# A helical minibinder on the surface of acylphosphatase

The surface covered here, on acylphosphatase from Digenea, centres on a loop that runs from a strand into a helix. The loop offers backbone groups and a phenylalanine ring, with arginines, lysines and asparagines around it. A 63-residue minibinder lies across this patch with two helices and a short tail. All structures and effects described come from computational prediction, and real binding may differ.

Target sequence: MSRLRKCDFEVFGRVQGVFFRKYASEYARKLDLVGWIKNTENNTVCGTFEGNEESVNLFKKWLTTTGSPKSRIDRCEFSSEKSIAERNFEGFVIRR

Starting binder: SNLSPGQEEALLEALYKIPEPLNEEIERLERIERRSRSRRTKRRARRRIRILRRINEAIDNVF

Backbone model:
């Protein structure tokens, strides 16, 4: 039985105006992750995601190395990483 | 109504044409803002950056 993990994130670079949230949410849903993602006032993208450990690790790699086709990822910060007993969201949604 | 996957891909390709030059211009203006010794030049750069970012935000929110 795989462990459920939770992770908060913020991505820096050319990540707004490049449909980052659209591509991220599509991949997160494919990975059966739940949580949310939004554009910040500081020209970054942030959010939280929860799911099995393998999916969480794949999404972290995508946020660090890939992003949307026209994005440029300068760095990504992860925080509040922990094991959880159950998912705290019903899907993965784009927030404003 | 919802678009087919092929129609959505075509829309994305068209919409990408708009933000790409805006992002390039934003980065050019950010360099001007950082490097200029002129307060007026910095102020004009900041105003243009805000306008371009508002346009990009609107496009970014299509999806």
């Amino acid at each position: 039985m795989s462990r459920l993990r939770k992770c908060d994130f913020e991505v820096f670079g050319r990540v707004q105006g490049v449909f980052f949230r659209k591509y991220a949410s599509e991949y997160a849903r494919k990975l059966d992750l739940v949580g949310w993602i939004k554009n910040t006032e500081n020209n970054t993208v942030c959010g939280t995601f929860e799911g099995n450990e393998e999916s969480v690790n794949l999404f972290k790699k995508w946020l660090t190395t890939t992003g949307s086709p026209k994005s440029r990822i300068d760095r990504c910060e992860f925080s509040s990483e922990k094991s959880i007993a159950e998912r705290n969201f019903e899907g993965f949604v784009i927030r404003r | 109504s919802n678009l087919s996957p092929g129609q959505e891909e075509a829309l994305l390709e068209a919409l990408y044409k708009i933000p790409e030059p805006l992002n390039e211009e934003i980065e050019r203006l950010e360099r001007i803002e950082r490097r200029s010794r002129s307060r007026r030049t910095k102020r004009r750069a900041r105003r243009r950056i805000r306008i371009l970012r508002r346009i990009n935000e609107a496009i970014d929110n299509v999806f």

At the outset, the binder's first helix sets L12, L15 and Y16 against target F19, while its second helix brings D60 up to the loop. Each step makes one or two substitutions in the template, the best design so far, and is judged against it.

## The second helix, the tail and the polar edge

The first step, I59H+D60N, lowers predicted affinity. In the template, binder I59 rests on target F19, while binder D60 hydrogen-bonds to the backbone of target G17 and F19 and to N39, and forms a salt bridge with R21. The variant cannot be placed reliably. Removing the charge or making the F19 contact more polar could each be responsible.

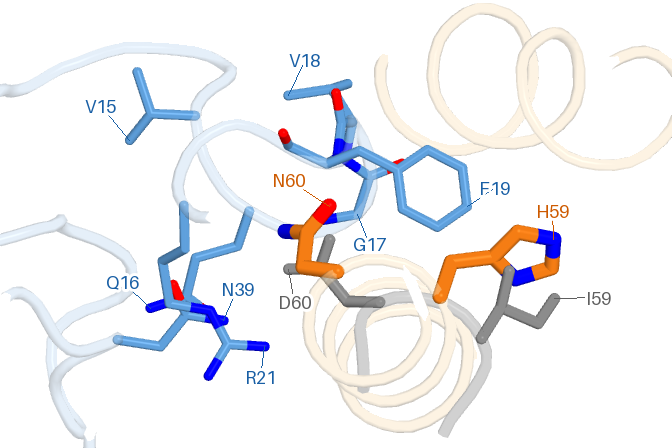
I59H+D60N laid onto the earlier pose near target G17, F19, R21 and N39, with old side chains gray, new ones orange and target residues blue. Here and below, any dashes link polar atoms that lie close in one sampled model; some don't hold up in repeat predictions, and the text doesn't count them.

With F63Q, the binder is less likely to bind, by the model. Its tail residue F63 lies against target F19 and K22, and the glutamine variant has no dependable pose. An amide is probably a poor replacement for a ring that can cover both an aromatic neighbour and a lysine's hydrocarbon stem.

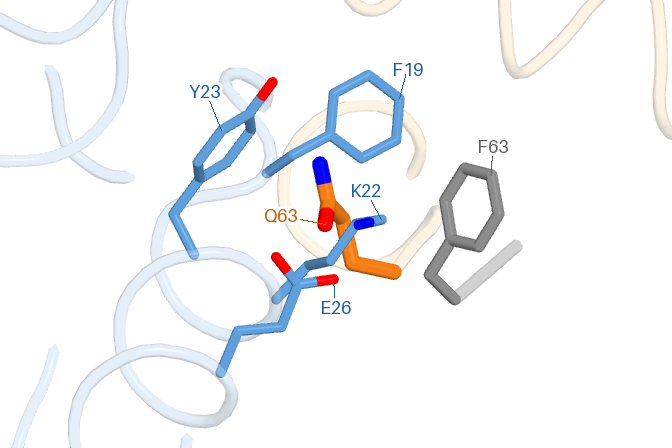
F63Q laid onto the earlier pose, beside target F19 and K22.

E27Q+R53A leaves predicted affinity about level, and the template stays. Binder E27 gives up salt bridges with target R14 and R72, its replacement only grazing R14, and alanine at 53 loses the hydrogen bond to target N43. These polar links seem dispensable here, although contacts around target F19 also rearrange and may compensate.

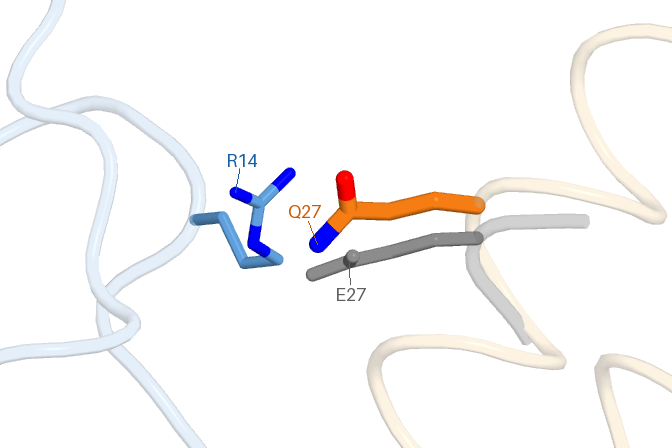
E27Q beside target R14, with the old binder laid onto the new pose.

The modelled interaction gets weaker with D60W, and its geometry becomes uncertain. This substitution isolates binder position 60. A bulky, neutral indole can neither pair with target R21 nor accept backbone hydrogen bonds as a carboxylate does, which plausibly explains the loss.

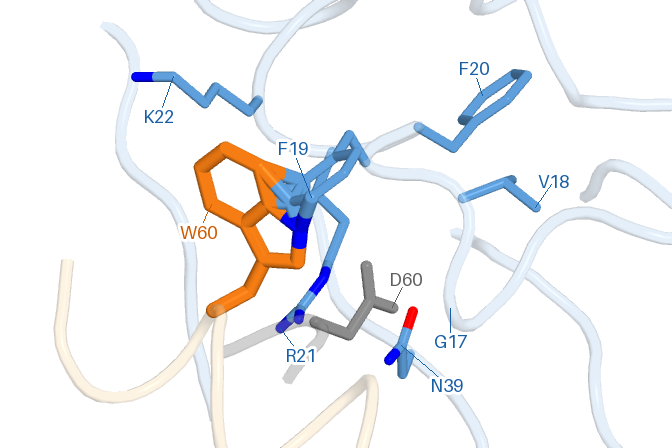
D60W among target G17, F19, R21 and N39.

E27R+F63V also decreases predicted affinity, with no trustworthy pose to inspect. Arginine puts a positive charge where the binder faced target R14 and R72, and valine offers less surface to target F19 and K22. Either could be costly.

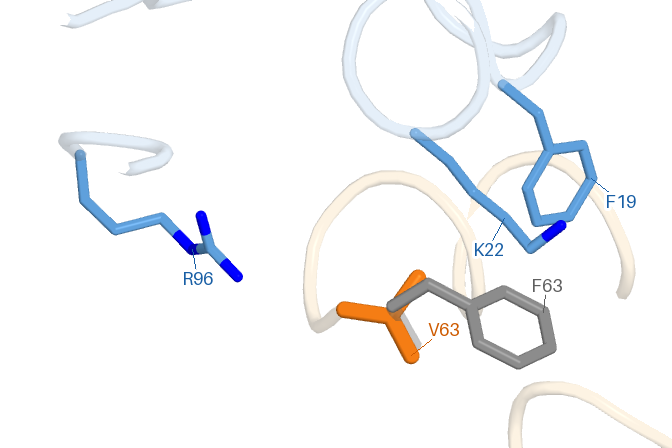
F63V with target F19, K22 and R96.

## The first helix along the loop

P19L greatly increases predicted affinity. Binder P19 only brushes target G17, whereas leucine settles against target F19. Binder N23 gains a hydrogen bond to the backbone of target G17, though binder I59 leaves the F19 ring. Leucine probably helps by burying nonpolar surface, and it may also suit the helix better than proline. The variant becomes the template.

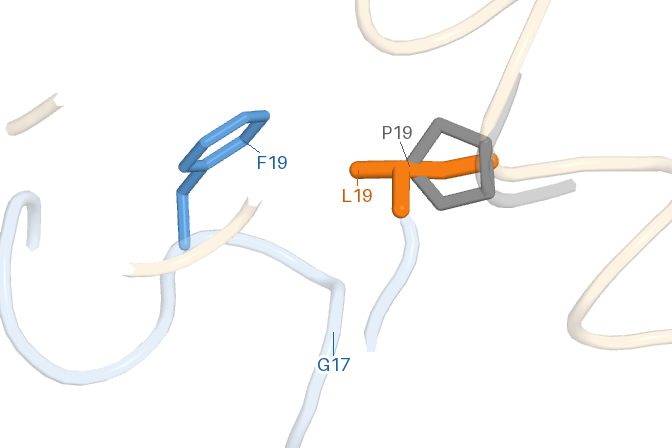
P19L next to target G17 and F19.

After N23T, binding is less likely, by the model. Threonine still lies against target R14 but lacks the asparagine's hydrogen bond to the G17 backbone. The shorter, branched side chain apparently cannot reach the loop in the same way.

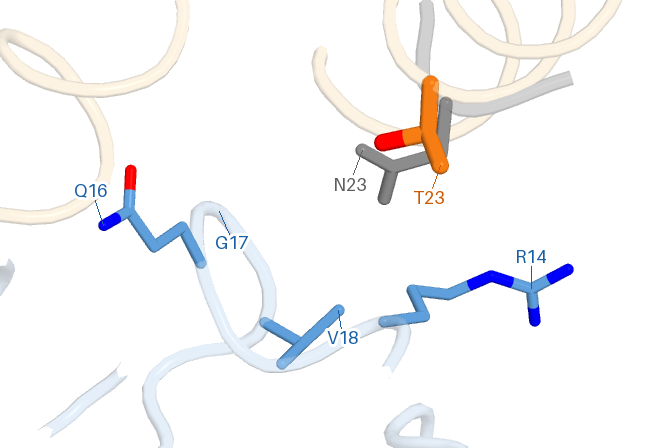
N23T with target R14, Q16 and G17.

## The polar rim and the nonpolar patch

N56R+N61D strengthens the modelled interaction. Binder N56 simply rests on target G17, while arginine extends along Q16 as well and hydrogen-bonds to target Q16 and N43. At binder position 61, aspartate turns hydrogen bonds with target R21 and R96 into salt bridges. Both longer reach and complementary charge are plausible contributors, and the pair is carried forward.

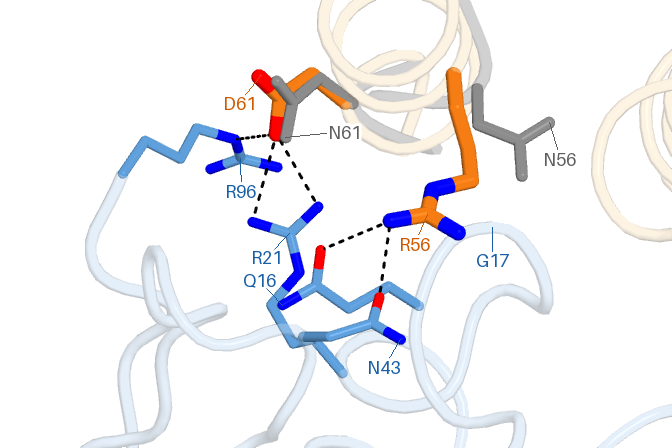
N56R+N61D among target Q16, G17, R21, N43 and R96.

Predicted affinity falls with L15Y+E30S. Tyrosine meets target F19 as the leucine does, and serine drops the glutamate's marginal touch on target N43. The contacts change too little to explain the decline.

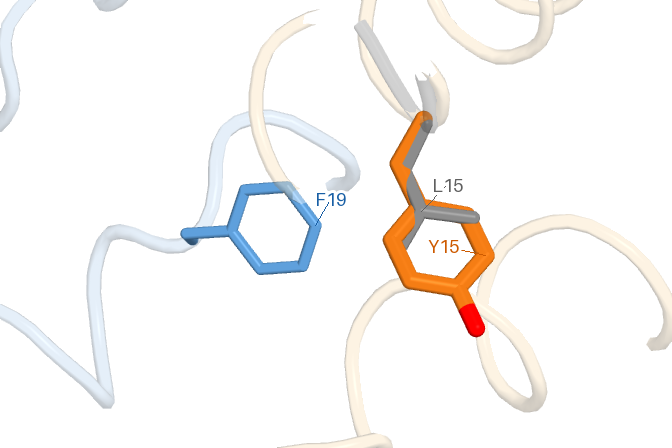
L15Y beside target F19.

L19P+R56N, which restores two starting residues, makes the modelled interaction much weaker. Proline touches target F19 but lacks the leucine's current contact with G17, and asparagine loses the bonds to target Q16 and N43. Binder L12 also comes away from F19. The result agrees with the earlier gain from leucine, but does not separate out the worth of arginine.

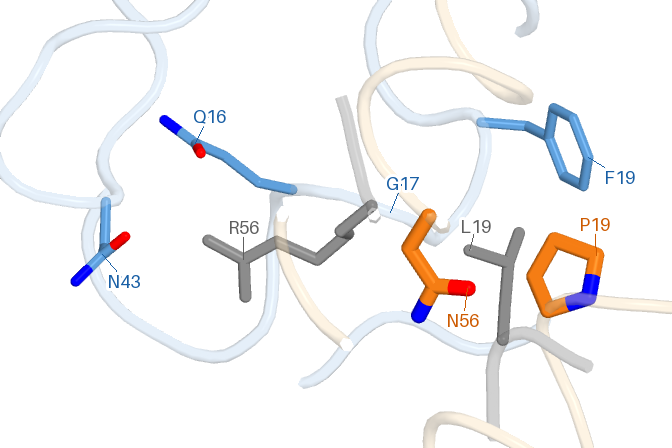
L19P+R56N with target Q16, G17, F19 and N43.

For L12I+Y16F, predicted affinity is essentially unchanged, so neither substitution is kept. Isoleucine still covers target F19 and K22, and phenylalanine still covers target V18, F19 and K70. The tyrosine hydroxyl makes no hydrogen bond to the target in this template, which suggests that nonpolar bulk is what these positions supply.

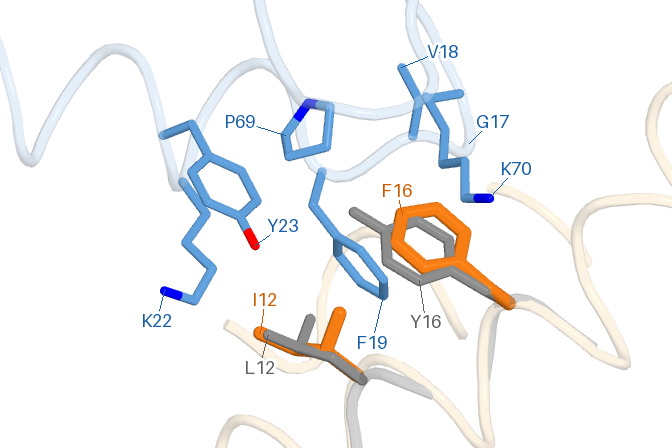
L12I+Y16F against target V18, F19, K22 and K70.

E24D+E57Q makes the design more likely to bind, by the model. Binder E24 hardly meets target R14, but the shorter aspartate forms a salt bridge with it. Glutamine at 57 keeps the hydrogen bond to target N39 and gives up a salt bridge with R21, while the backbone of binder D60 gains a hydrogen bond to that arginine. The placement of acids may matter more than their number. Both substitutions enter the template.

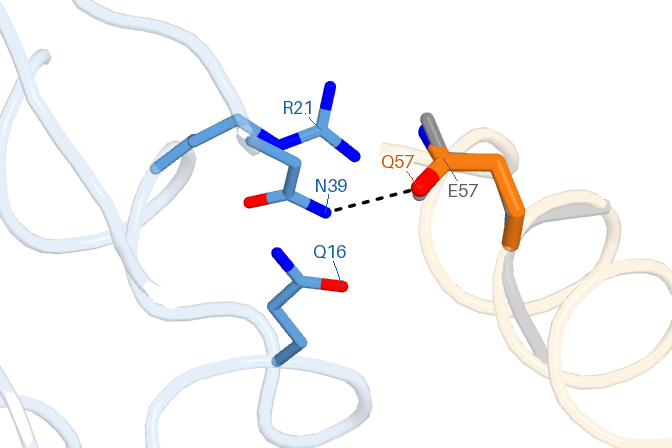
E57Q near target Q16, R21 and N39.

## Around the loop backbone and its phenylalanine

Y16Q+D60Q sharply decreases predicted affinity. Glutamine at binder position 16 stays against target F19 and K70 but leaves V18. Glutamine at 60 retains its hold on target G17, yet loses the bonds to the F19 backbone, R21 and N39. Nonpolar cover and the polar network shrink together, so their shares are unclear.

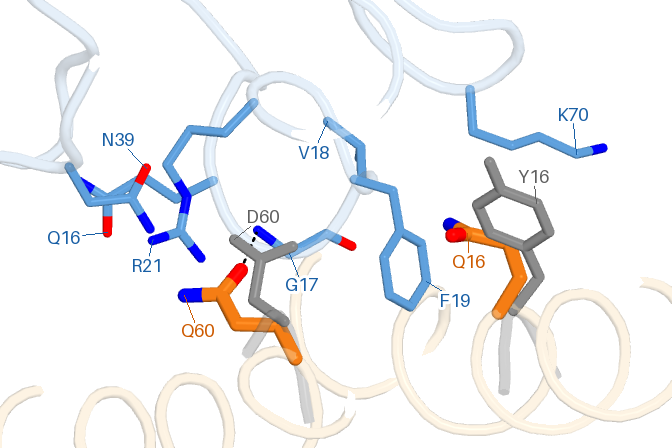
Y16Q+D60Q with target G17, V18, F19, R21, N39 and K70.

The modelled interaction is also far weaker with E20L+D60Q. Leucine remains against target K70 but cannot form the glutamate's salt bridge, and glutamine at 60 again keeps only its contacts with target G17. The shared substitution is a likely cause in both steps, although it is not tested alone.

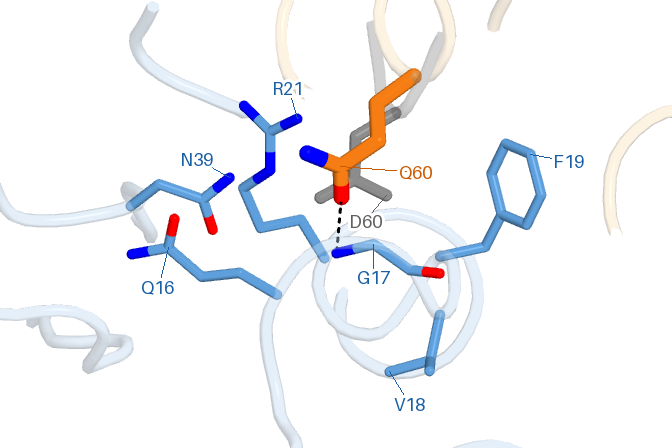
D60Q facing target G17, F19, R21 and N39.

L15Y on its own brings a large drop in predicted affinity. This time the pose shifts: the tyrosine lies against target K70 instead of F19, and binder L12 loses F19 too. Both variants with tyrosine here fare worse than their templates, suggesting that the position suits a smaller aliphatic side chain, although only this one shows the displacement.

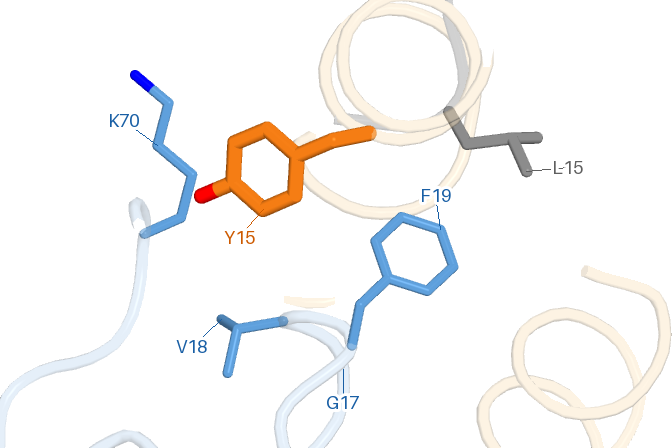
L15Y with target V18, F19 and K70.

With N23S+F63H, binding is much less likely, by the model. Serine loses the asparagine's hydrogen bonds to the backbone of target Q16 and G17, and only skims R14. Histidine keeps the tail against target F19 and K22, though with a more polar ring. Elsewhere, the salt bridge from binder E20 to target K70 disappears. The loss of backbone bonding echoes N23T, but the histidine may contribute as well.

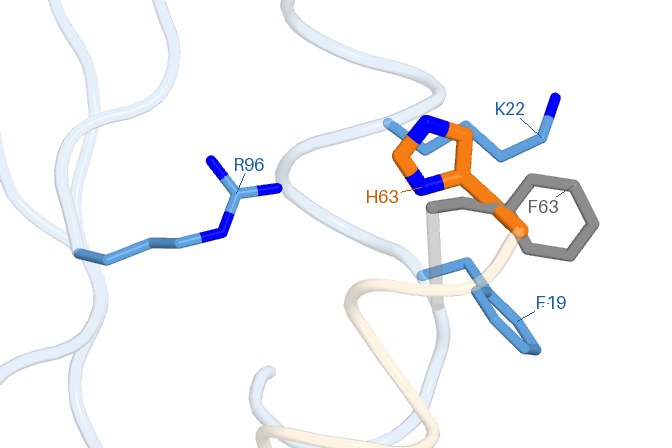
F63H beside target F19, K22 and R96.

## The assembled interface

The best design carries P19L, E24D, N56R, E57Q and N61D. Its predicted affinity is far higher than that of the starting binder, and the model is confident of its interface.

Final binder: SNLSPGQEEALLEALYKILEPLNDEIERLERIERRSRSRRTKRRARRRIRILRRIRQAIDDVF

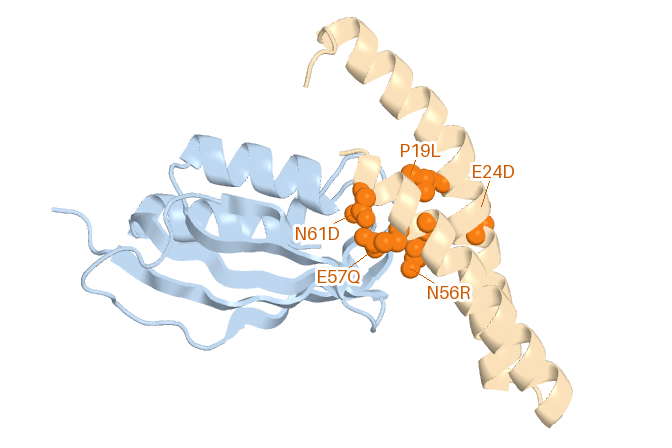
The final complex, with the target pale blue, the binder pale orange and the side chains that differ from the start as orange spheres.

The predictions favor a nonpolar collar around target F19, made from binder positions 12, 15, 16, 19 and 63. Leucine is preferred at 15 and 19, and phenylalanine at 63. Isoleucine at 12 with phenylalanine at 16 is tolerated.

Beside this collar, the model favors compact polar groups that meet the target's loop backbone: asparagine at binder position 23, and aspartate at 60, which also engages target R21 and N39. At the rim, the favored design has binder D24 facing target R14, D61 facing R21 and R96, and E20 facing K70. Binder R56 reaches target Q16 and N43, and Q57 meets N39. The evidence for these rim residues comes only from paired substitutions.

The predictions argue against proline at binder position 19, tyrosine at 15, shorter side chains at 23, smaller or more polar ones at 63, and replacing the aspartate at 60 with a neutral or bulky residue.